Interviewer: The target is a STAS domain-containing protein from Alphaproteobacteria, with this sequence: MSVIVEGGTIRLVGLCPVEDAEPLLSALQDDPTRAVDVSGLESAHFAVIQLLTLFAATVEGEFPDPFLRTLCLQSLATGAGRANPV

The starting minibinder is: SEEIEAARRFLEEFREDPEYPRLLKRIYRRAVERRGGEASEEDERRLDRIAEEVEEIVDEALREIEEGGSKRVLRRILERLLKTFEELRRIVA

Backbone model:
Amino acid sequence: MSVIVEGGTIRLVGLCPVEDAEPLLSALQDDPTRAVDVSGLESAHFAVIQLLTLFAATVEGEFPDPFLRTLCLQSLATGAGRANPV
Amino acid sequence: SEEIEAARRFLEEFREDPEYPRLLKRIYRRAVERRGGEASEEDERRLDRIAEEVEEIVDEALREIEEGGSKRVLRRILERLLKTFEELRRIVA
Repeated sequence: MSVIVEGGTIRLVGLCPVEDAEPLLSALQDDPTRAVDVSGLESAHFAVIQLLTLFAATVEGEFPDPFLRTLCLQSLATGAGRANPV
Repeated sequence: SEEIEAARRFLEEFREDPEYPRLLKRIYRRAVERRGGEASEEDERRLDRIAEEVEEIVDEALREIEEGGSKRVLRRILERLLKTFEELRRIVA
């Protein structure tokens, strides 16, 4: 399990395969104000990144992977002004 | 470069997963139902088209990287993927 819920924070660690998408969605639906800490996220399936950009209120830490960092930061920038509870 | 190699790994992992279209629809249904709505067949057809578009983008991107990755290639890949994220947001969010 690469999705770790610690109260007000969801930590993504190591490899997050497609199977982690629904646990991530569940954790965000349980508490939409949770921050998502990506500092340990070495790689992730495309769908996991889509969920992160669609539903995470706050992304904490820096992506170790430079492509994921660029993709996520640019996606969040184009989504300005949203408040999207899941 | 490191970013181009990271992009290749990200895109190759996508191609190895046949469940993406079904997953998008499950995510959509859960998000819509959570906010009190009902899933619509029109939106699910749009999700199928988005999944097809993503598959085409990934295939073309991997070919472009193989032929000689560059910052221009990477920028094009990002622009195309970001467009699909915006399309998805309009349906799911």

Designer: Every structure and binding outcome here is a computed prediction, with nothing measured experimentally.

Interviewer: What do A7D in helix 1 and Y20K in helix 2 do?

Designer: They are predicted to be severely damaging. Binder Ala7 originally rests against target Phe67, while binder Tyr20 meets target Phe46 and Ala47 and hydrogen-bonds to Gln50. Charges may suit these largely nonpolar sites poorly, but the mutant cannot be placed reliably. The starting design remains the parent sequence.

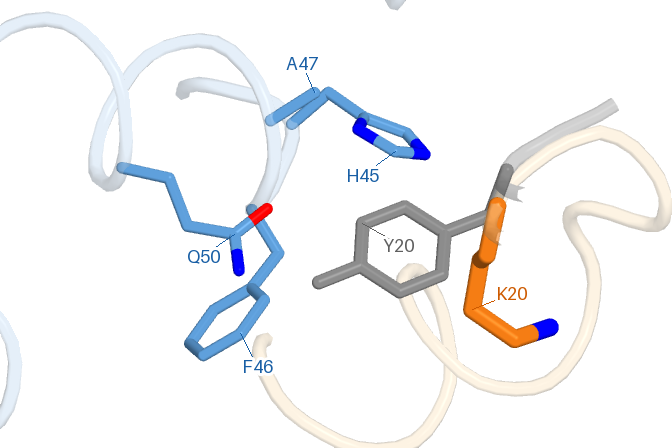
Y20K beside target His45, Phe46, Ala47 and Gln50, with the old side chain gray, the new one orange and target residues blue. Each close-up shows one of several predicted models, with close polar atoms joined by dashes; the text counts only contacts that most of the models share.

Interviewer: What about L74M, L78T, L81Y and L88M in helix 4?

Designer: The modelled interaction gets weaker. Both methionines keep their partners and binder Tyr81 adds target Leu71. However, binder Thr78 only grazes the surface where leucine covered target Phe67, Thr70 and Leu71, which may explain the loss.

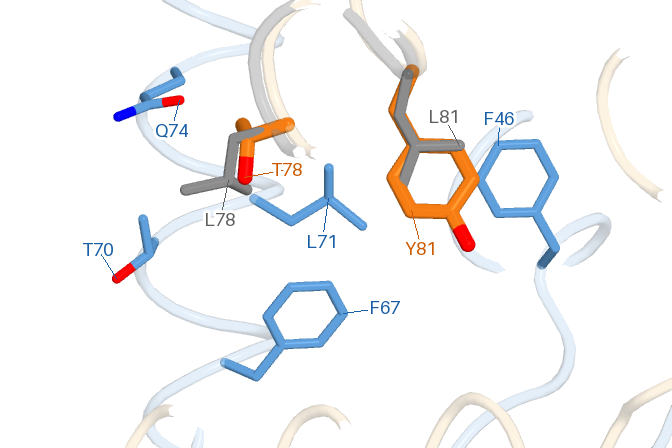
L78T and L81Y near target Phe46, Phe67 and Leu71.

Interviewer: And D17R in the first loop, with E55V in helix 3?

Designer: They are predicted to be tolerated, but without a gain they are not kept. Binder Arg17 trades a hydrogen bond to target His45 for a salt bridge to target Glu19. Binder position 55 has no steady partner either way.

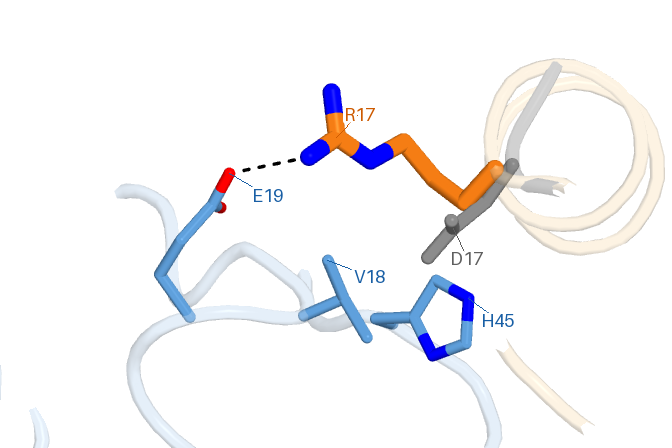
D17R near target Val18, Glu19 and His45.

Interviewer: How do E2I in helix 1 and L82Y in helix 4 fare?

Designer: Predicted binding is about unchanged. Binder Ile2 settles against target Pro66, while binder Tyr82 gives up target Leu71 and hydrogen-bonds to Thr78, perhaps an even exchange.

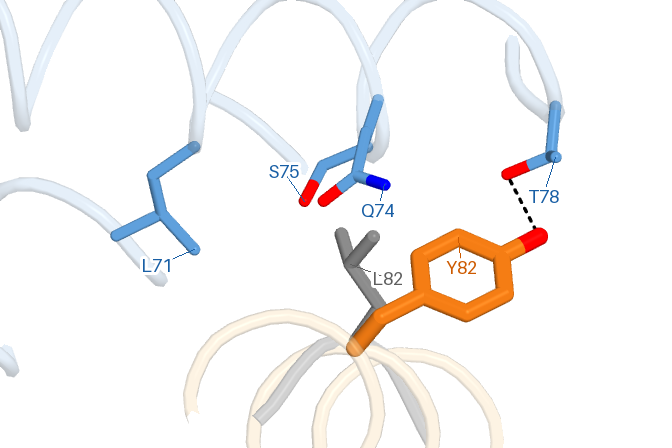
L82Y near target Leu71, Gln74, Ser75 and Thr78.

Interviewer: What about A7M with R89F in helix 4?

Designer: This design is predicted to bind more weakly. Both larger nonpolar groups retain the old partners, and binder Phe89 adds target Gly81 and Ala83. Yet binder Leu78 loses target Thr70 and Leu71, suggesting disturbed packing.

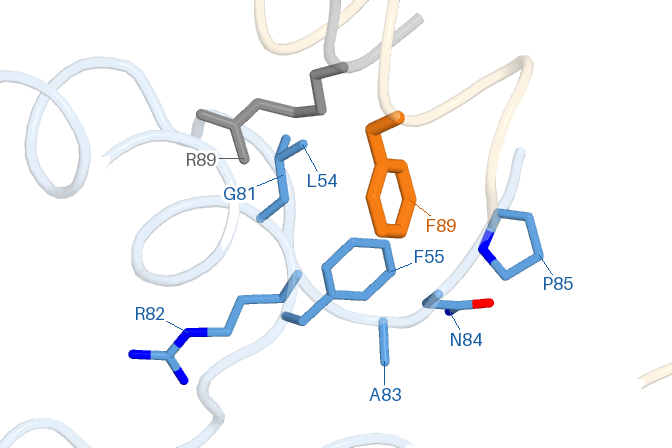
R89F near target Leu54, Gly81 and Ala83.

Interviewer: And Y20W with R34Y, both in helix 2?

Designer: The pair is predicted to be tolerated. Binder Trp20 lies against target His45 and Phe46 without the hydrogen bond to Gln50, so that bond seems dispensable. Binder Tyr34 preserves the bond to target Gln29's backbone.

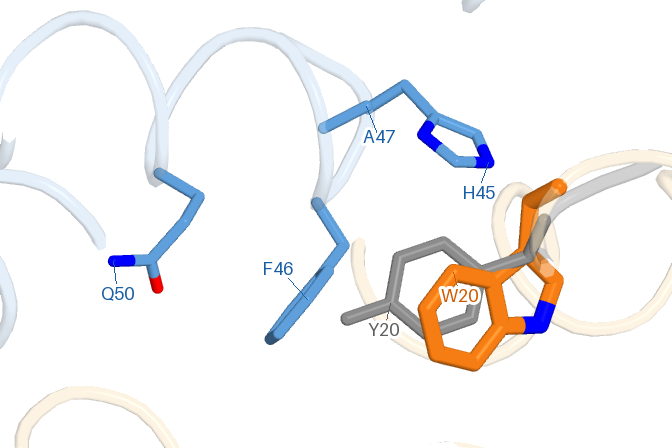
Y20W near target His45, Phe46 and Gln50.

Interviewer: What happens with R30T in helix 2 and L81I?

Designer: The modelled interaction stays much the same. Binder position 30 loses its salt bridge to target Glu22 and hydrogen bonds to Ser26 and Gln29, while binder Ile81 adds target Leu71. Either those polar links matter little or the added packing compensates.

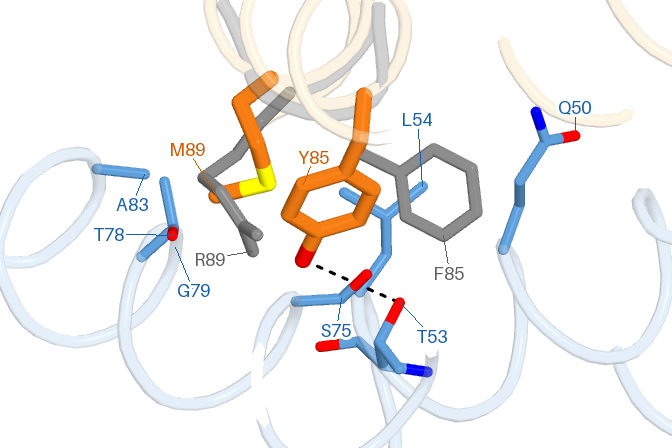
R30T near target Glu22, Leu25, Ser26 and Gln29.

Interviewer: What about E3M and F10E in helix 1?

Designer: They are predicted to be damaging. Binder Phe10 sits among target Phe46, Ile49, Phe67, Leu68 and Leu71. Glutamate abandons much of that hydrophobic patch and approaches target Asp65, where the like charges probably repel.

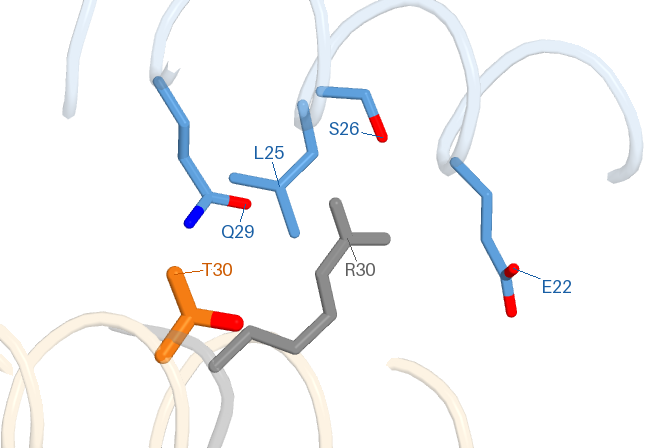
F10E



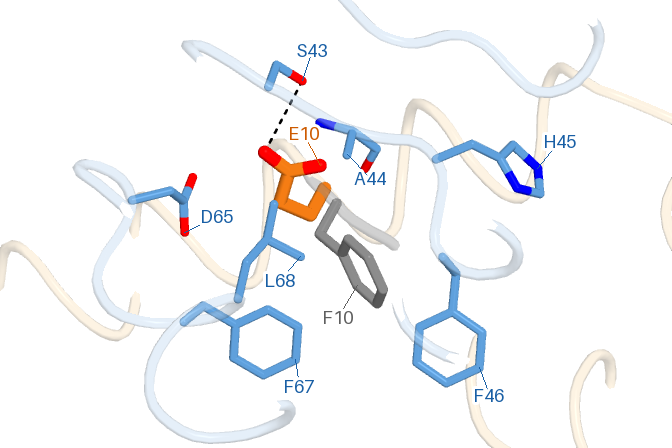
F10E near target Phe46, Asp65, Phe67 and Leu68.

Interviewer: And I77M with R89K in helix 4?

Designer: Predicted binding weakens. Binder Met77 engages target Phe67 more fully and binder Lys89 keeps target Leu54, but elsewhere helix 4 loses contacts with target Thr70 and Leu71. The mutated residues' own contacts don't explain the result.

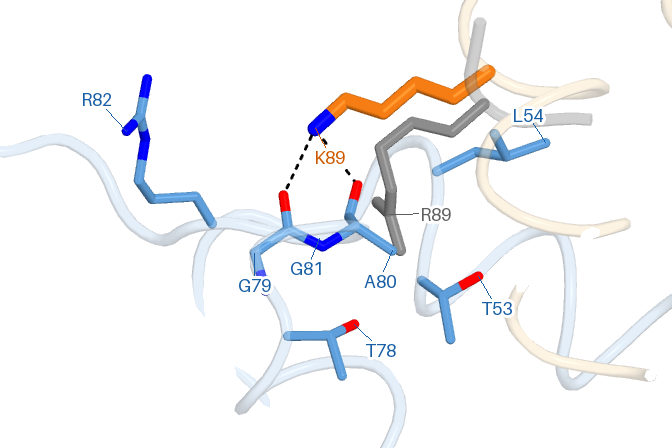
R89K near target Thr53, Leu54 and Arg82.

Interviewer: What do F14Y and R15M in the first loop do with L78R and F85M in helix 4?

Designer: Together they are predicted to be advantageous, and this becomes the parent sequence. Binder Tyr14 exchanges packing against target Phe46 for a backbone hydrogen bond to it, and reaches target Leu15, Ser43 and Ala44. Binder Met15, where arginine had no steady partner, touches target Phe46 and makes a backbone hydrogen bond to His45. Binder Arg78 keeps leucine's partners, while binder Met85 retains target Phe46, Thr53 and Leu71 but drops Ile49 and Gln50. The loop may supply the gain, though no mutation is isolated.

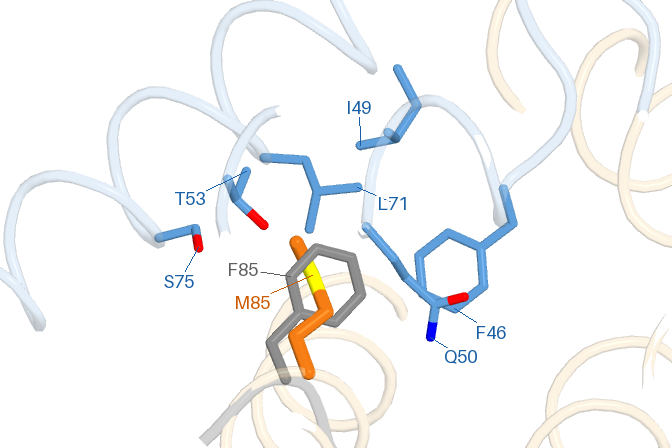
F85M near target Phe46, Thr53 and Leu71.

Interviewer: How about F10Y with V92I in helix 4?

Designer: The modelled interaction gets weaker. Binder Tyr10 gains hydrogen bonds to the backbone of target Ala44 and Phe46, and binder Ile92 adds target Leu54, but binder Glu3 loses target Pro66 and Phe67. Burying a hydroxyl may cost more than its bonds repay.

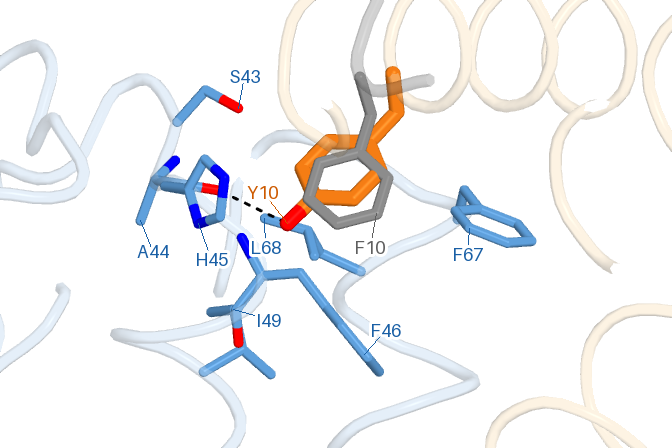
F10Y near target Ala44, Phe46, Phe67 and Leu68.

Interviewer: And E3V, R9Y, L82N and R89V, across helices 1 and 4?

Designer: This set is predicted to be damaging. Binder Asn82 loses most of leucine's contact with target Leu71, Gln74 and Ser75, and binder Val89 scarcely reaches target Leu54. Helix 4 plausibly suffers from the reduced coverage.

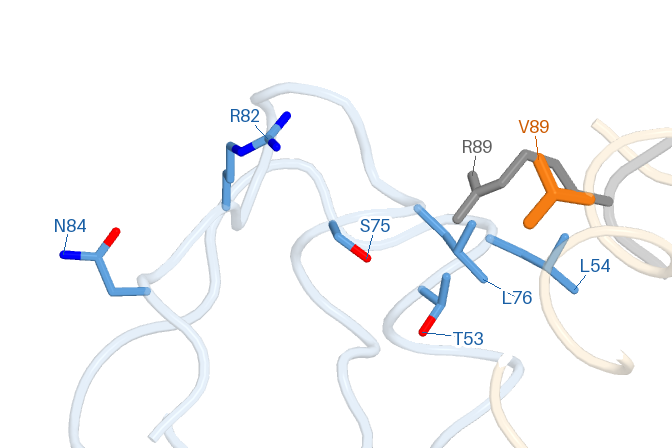
R89V near target Thr53, Leu54 and Arg82.

Interviewer: What about L81M and L82F?

Designer: The design is predicted to bind more weakly. Binder Met81 keeps its partners, but binder Phe82 loses target Leu71 and binder Tyr14 loses target Leu15. The tolerated L82Y also gave up Leu71, so that alone is an incomplete explanation.

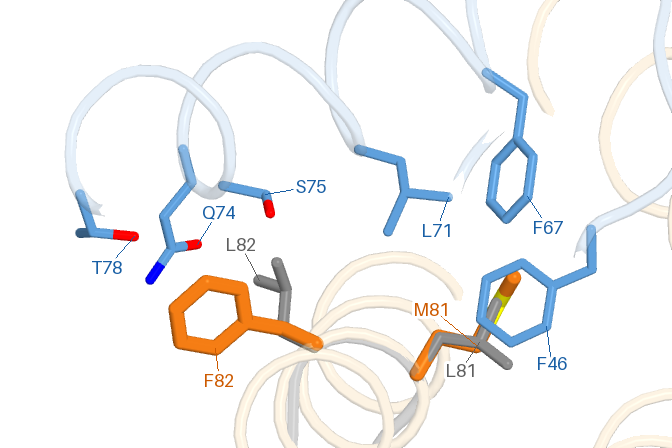
L82F and L81M near target Phe46, Leu71, Gln74 and Ser75.

Interviewer: What follows from M15N, L24E in helix 2, L74W and A93T at the C-terminus?

Designer: The modelled interaction gets far weaker. None of these positions holds a steady contact, and helix 2 shifts toward target Val18. Losing binder Met15's hold on target His45 and Phe46 may matter, since the other replaced residues only brushed the target.

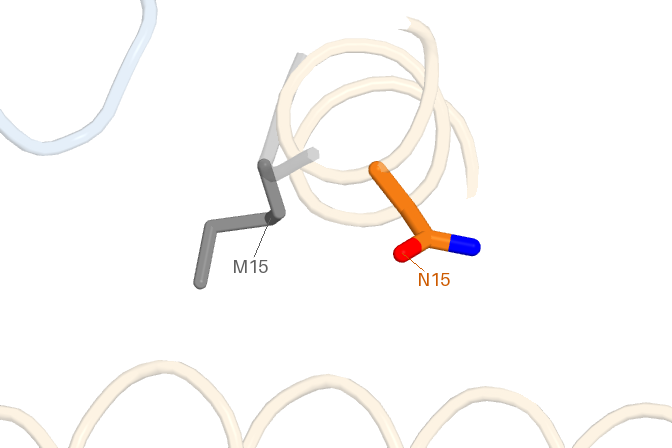
M15N, with the old binder laid onto the new pose and no target residue close enough to draw.

Interviewer: And A31V in helix 2 with A93Q?

Designer: This design is predicted to bind more tightly and becomes the parent sequence. Binder Val31 keeps target Phe55, perhaps filling the space better than alanine, while binder Gln93 skims target Asn84 instead of Arg82. Binder Arg35 gains packing and a hydrogen bond with target Pro85, and binder Arg89 no longer sits near the like charge of target Arg82. Either mutation could be responsible.

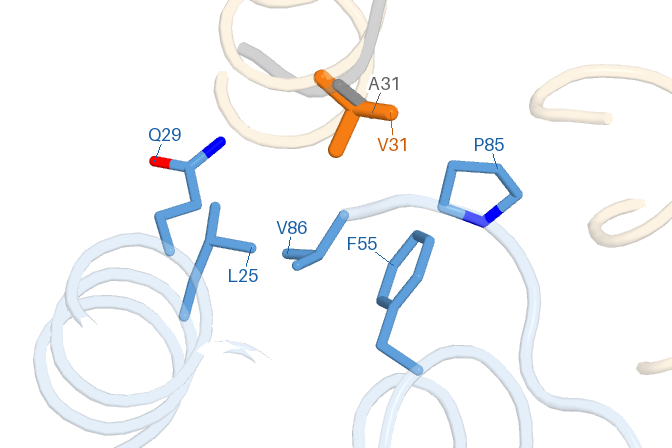
A31V near target Leu25, Phe55 and Pro85.

Interviewer: What about D17S, L24D, R34P and V92P?

Designer: They are predicted to be severely damaging. Binder Ser17 keeps target Val18, but the prolines lose target Gln29, Leu54 and Phe55, binder Asp24 has no steady partner, and binder Tyr14 loses much of its packing. Proline lacks a backbone NH and may distort helices 2 and 4.

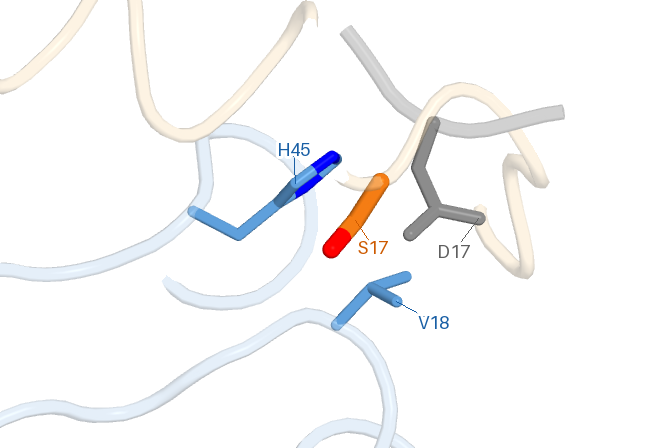
D17S near target Val18 and His45.

Interviewer: Which design comes out best overall?

Designer: The one carrying F14Y, R15M, A31V, L78R, F85M and A93Q, predicted to bind far more tightly than the start: SEEIEAARRFLEEYMEDPEYPRLLKRIYRRVVERRGGEASEEDERRLDRIAEEVEEIVDEALREIEEGGSKRVLRRIRERLLKTMEELRRIVQ

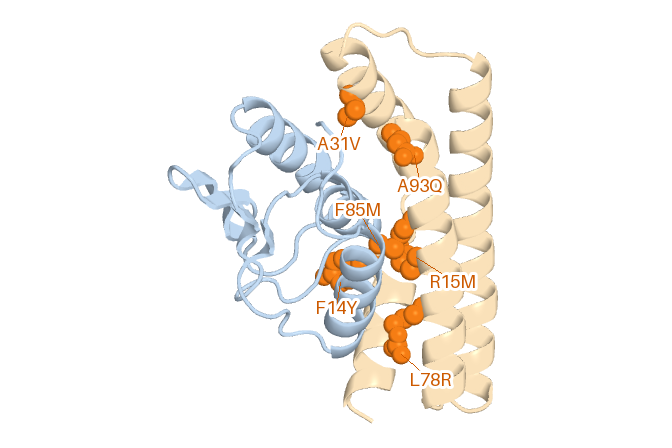
The final complex, with the target pale blue, the binder pale orange and side chains that differ from the start as orange spheres.

Interviewer: So what does this target want from a binder?

Designer: The predictions favor nonpolar coverage of target Phe46, Phe67 and Leu71, supplied by binder Phe10, Leu81, Leu82 and Met85, with leucine or long-chained arginine at 78. They also favor binder Tyr14 and Met15 along target residues 43 to 46, an aromatic residue at binder position 20, and compact valines at 31 and 92 against target Phe55. Binder Arg89 seems worth keeping, whereas polar contacts from positions 17, 30 and 34 look adaptable.

Because the mutations come in groups, individual roles remain inferences. With that caution, the predictions argue against charges at binder positions 7, 10 and 20, short polar side chains at 78 and 82, and prolines in the contacting helices.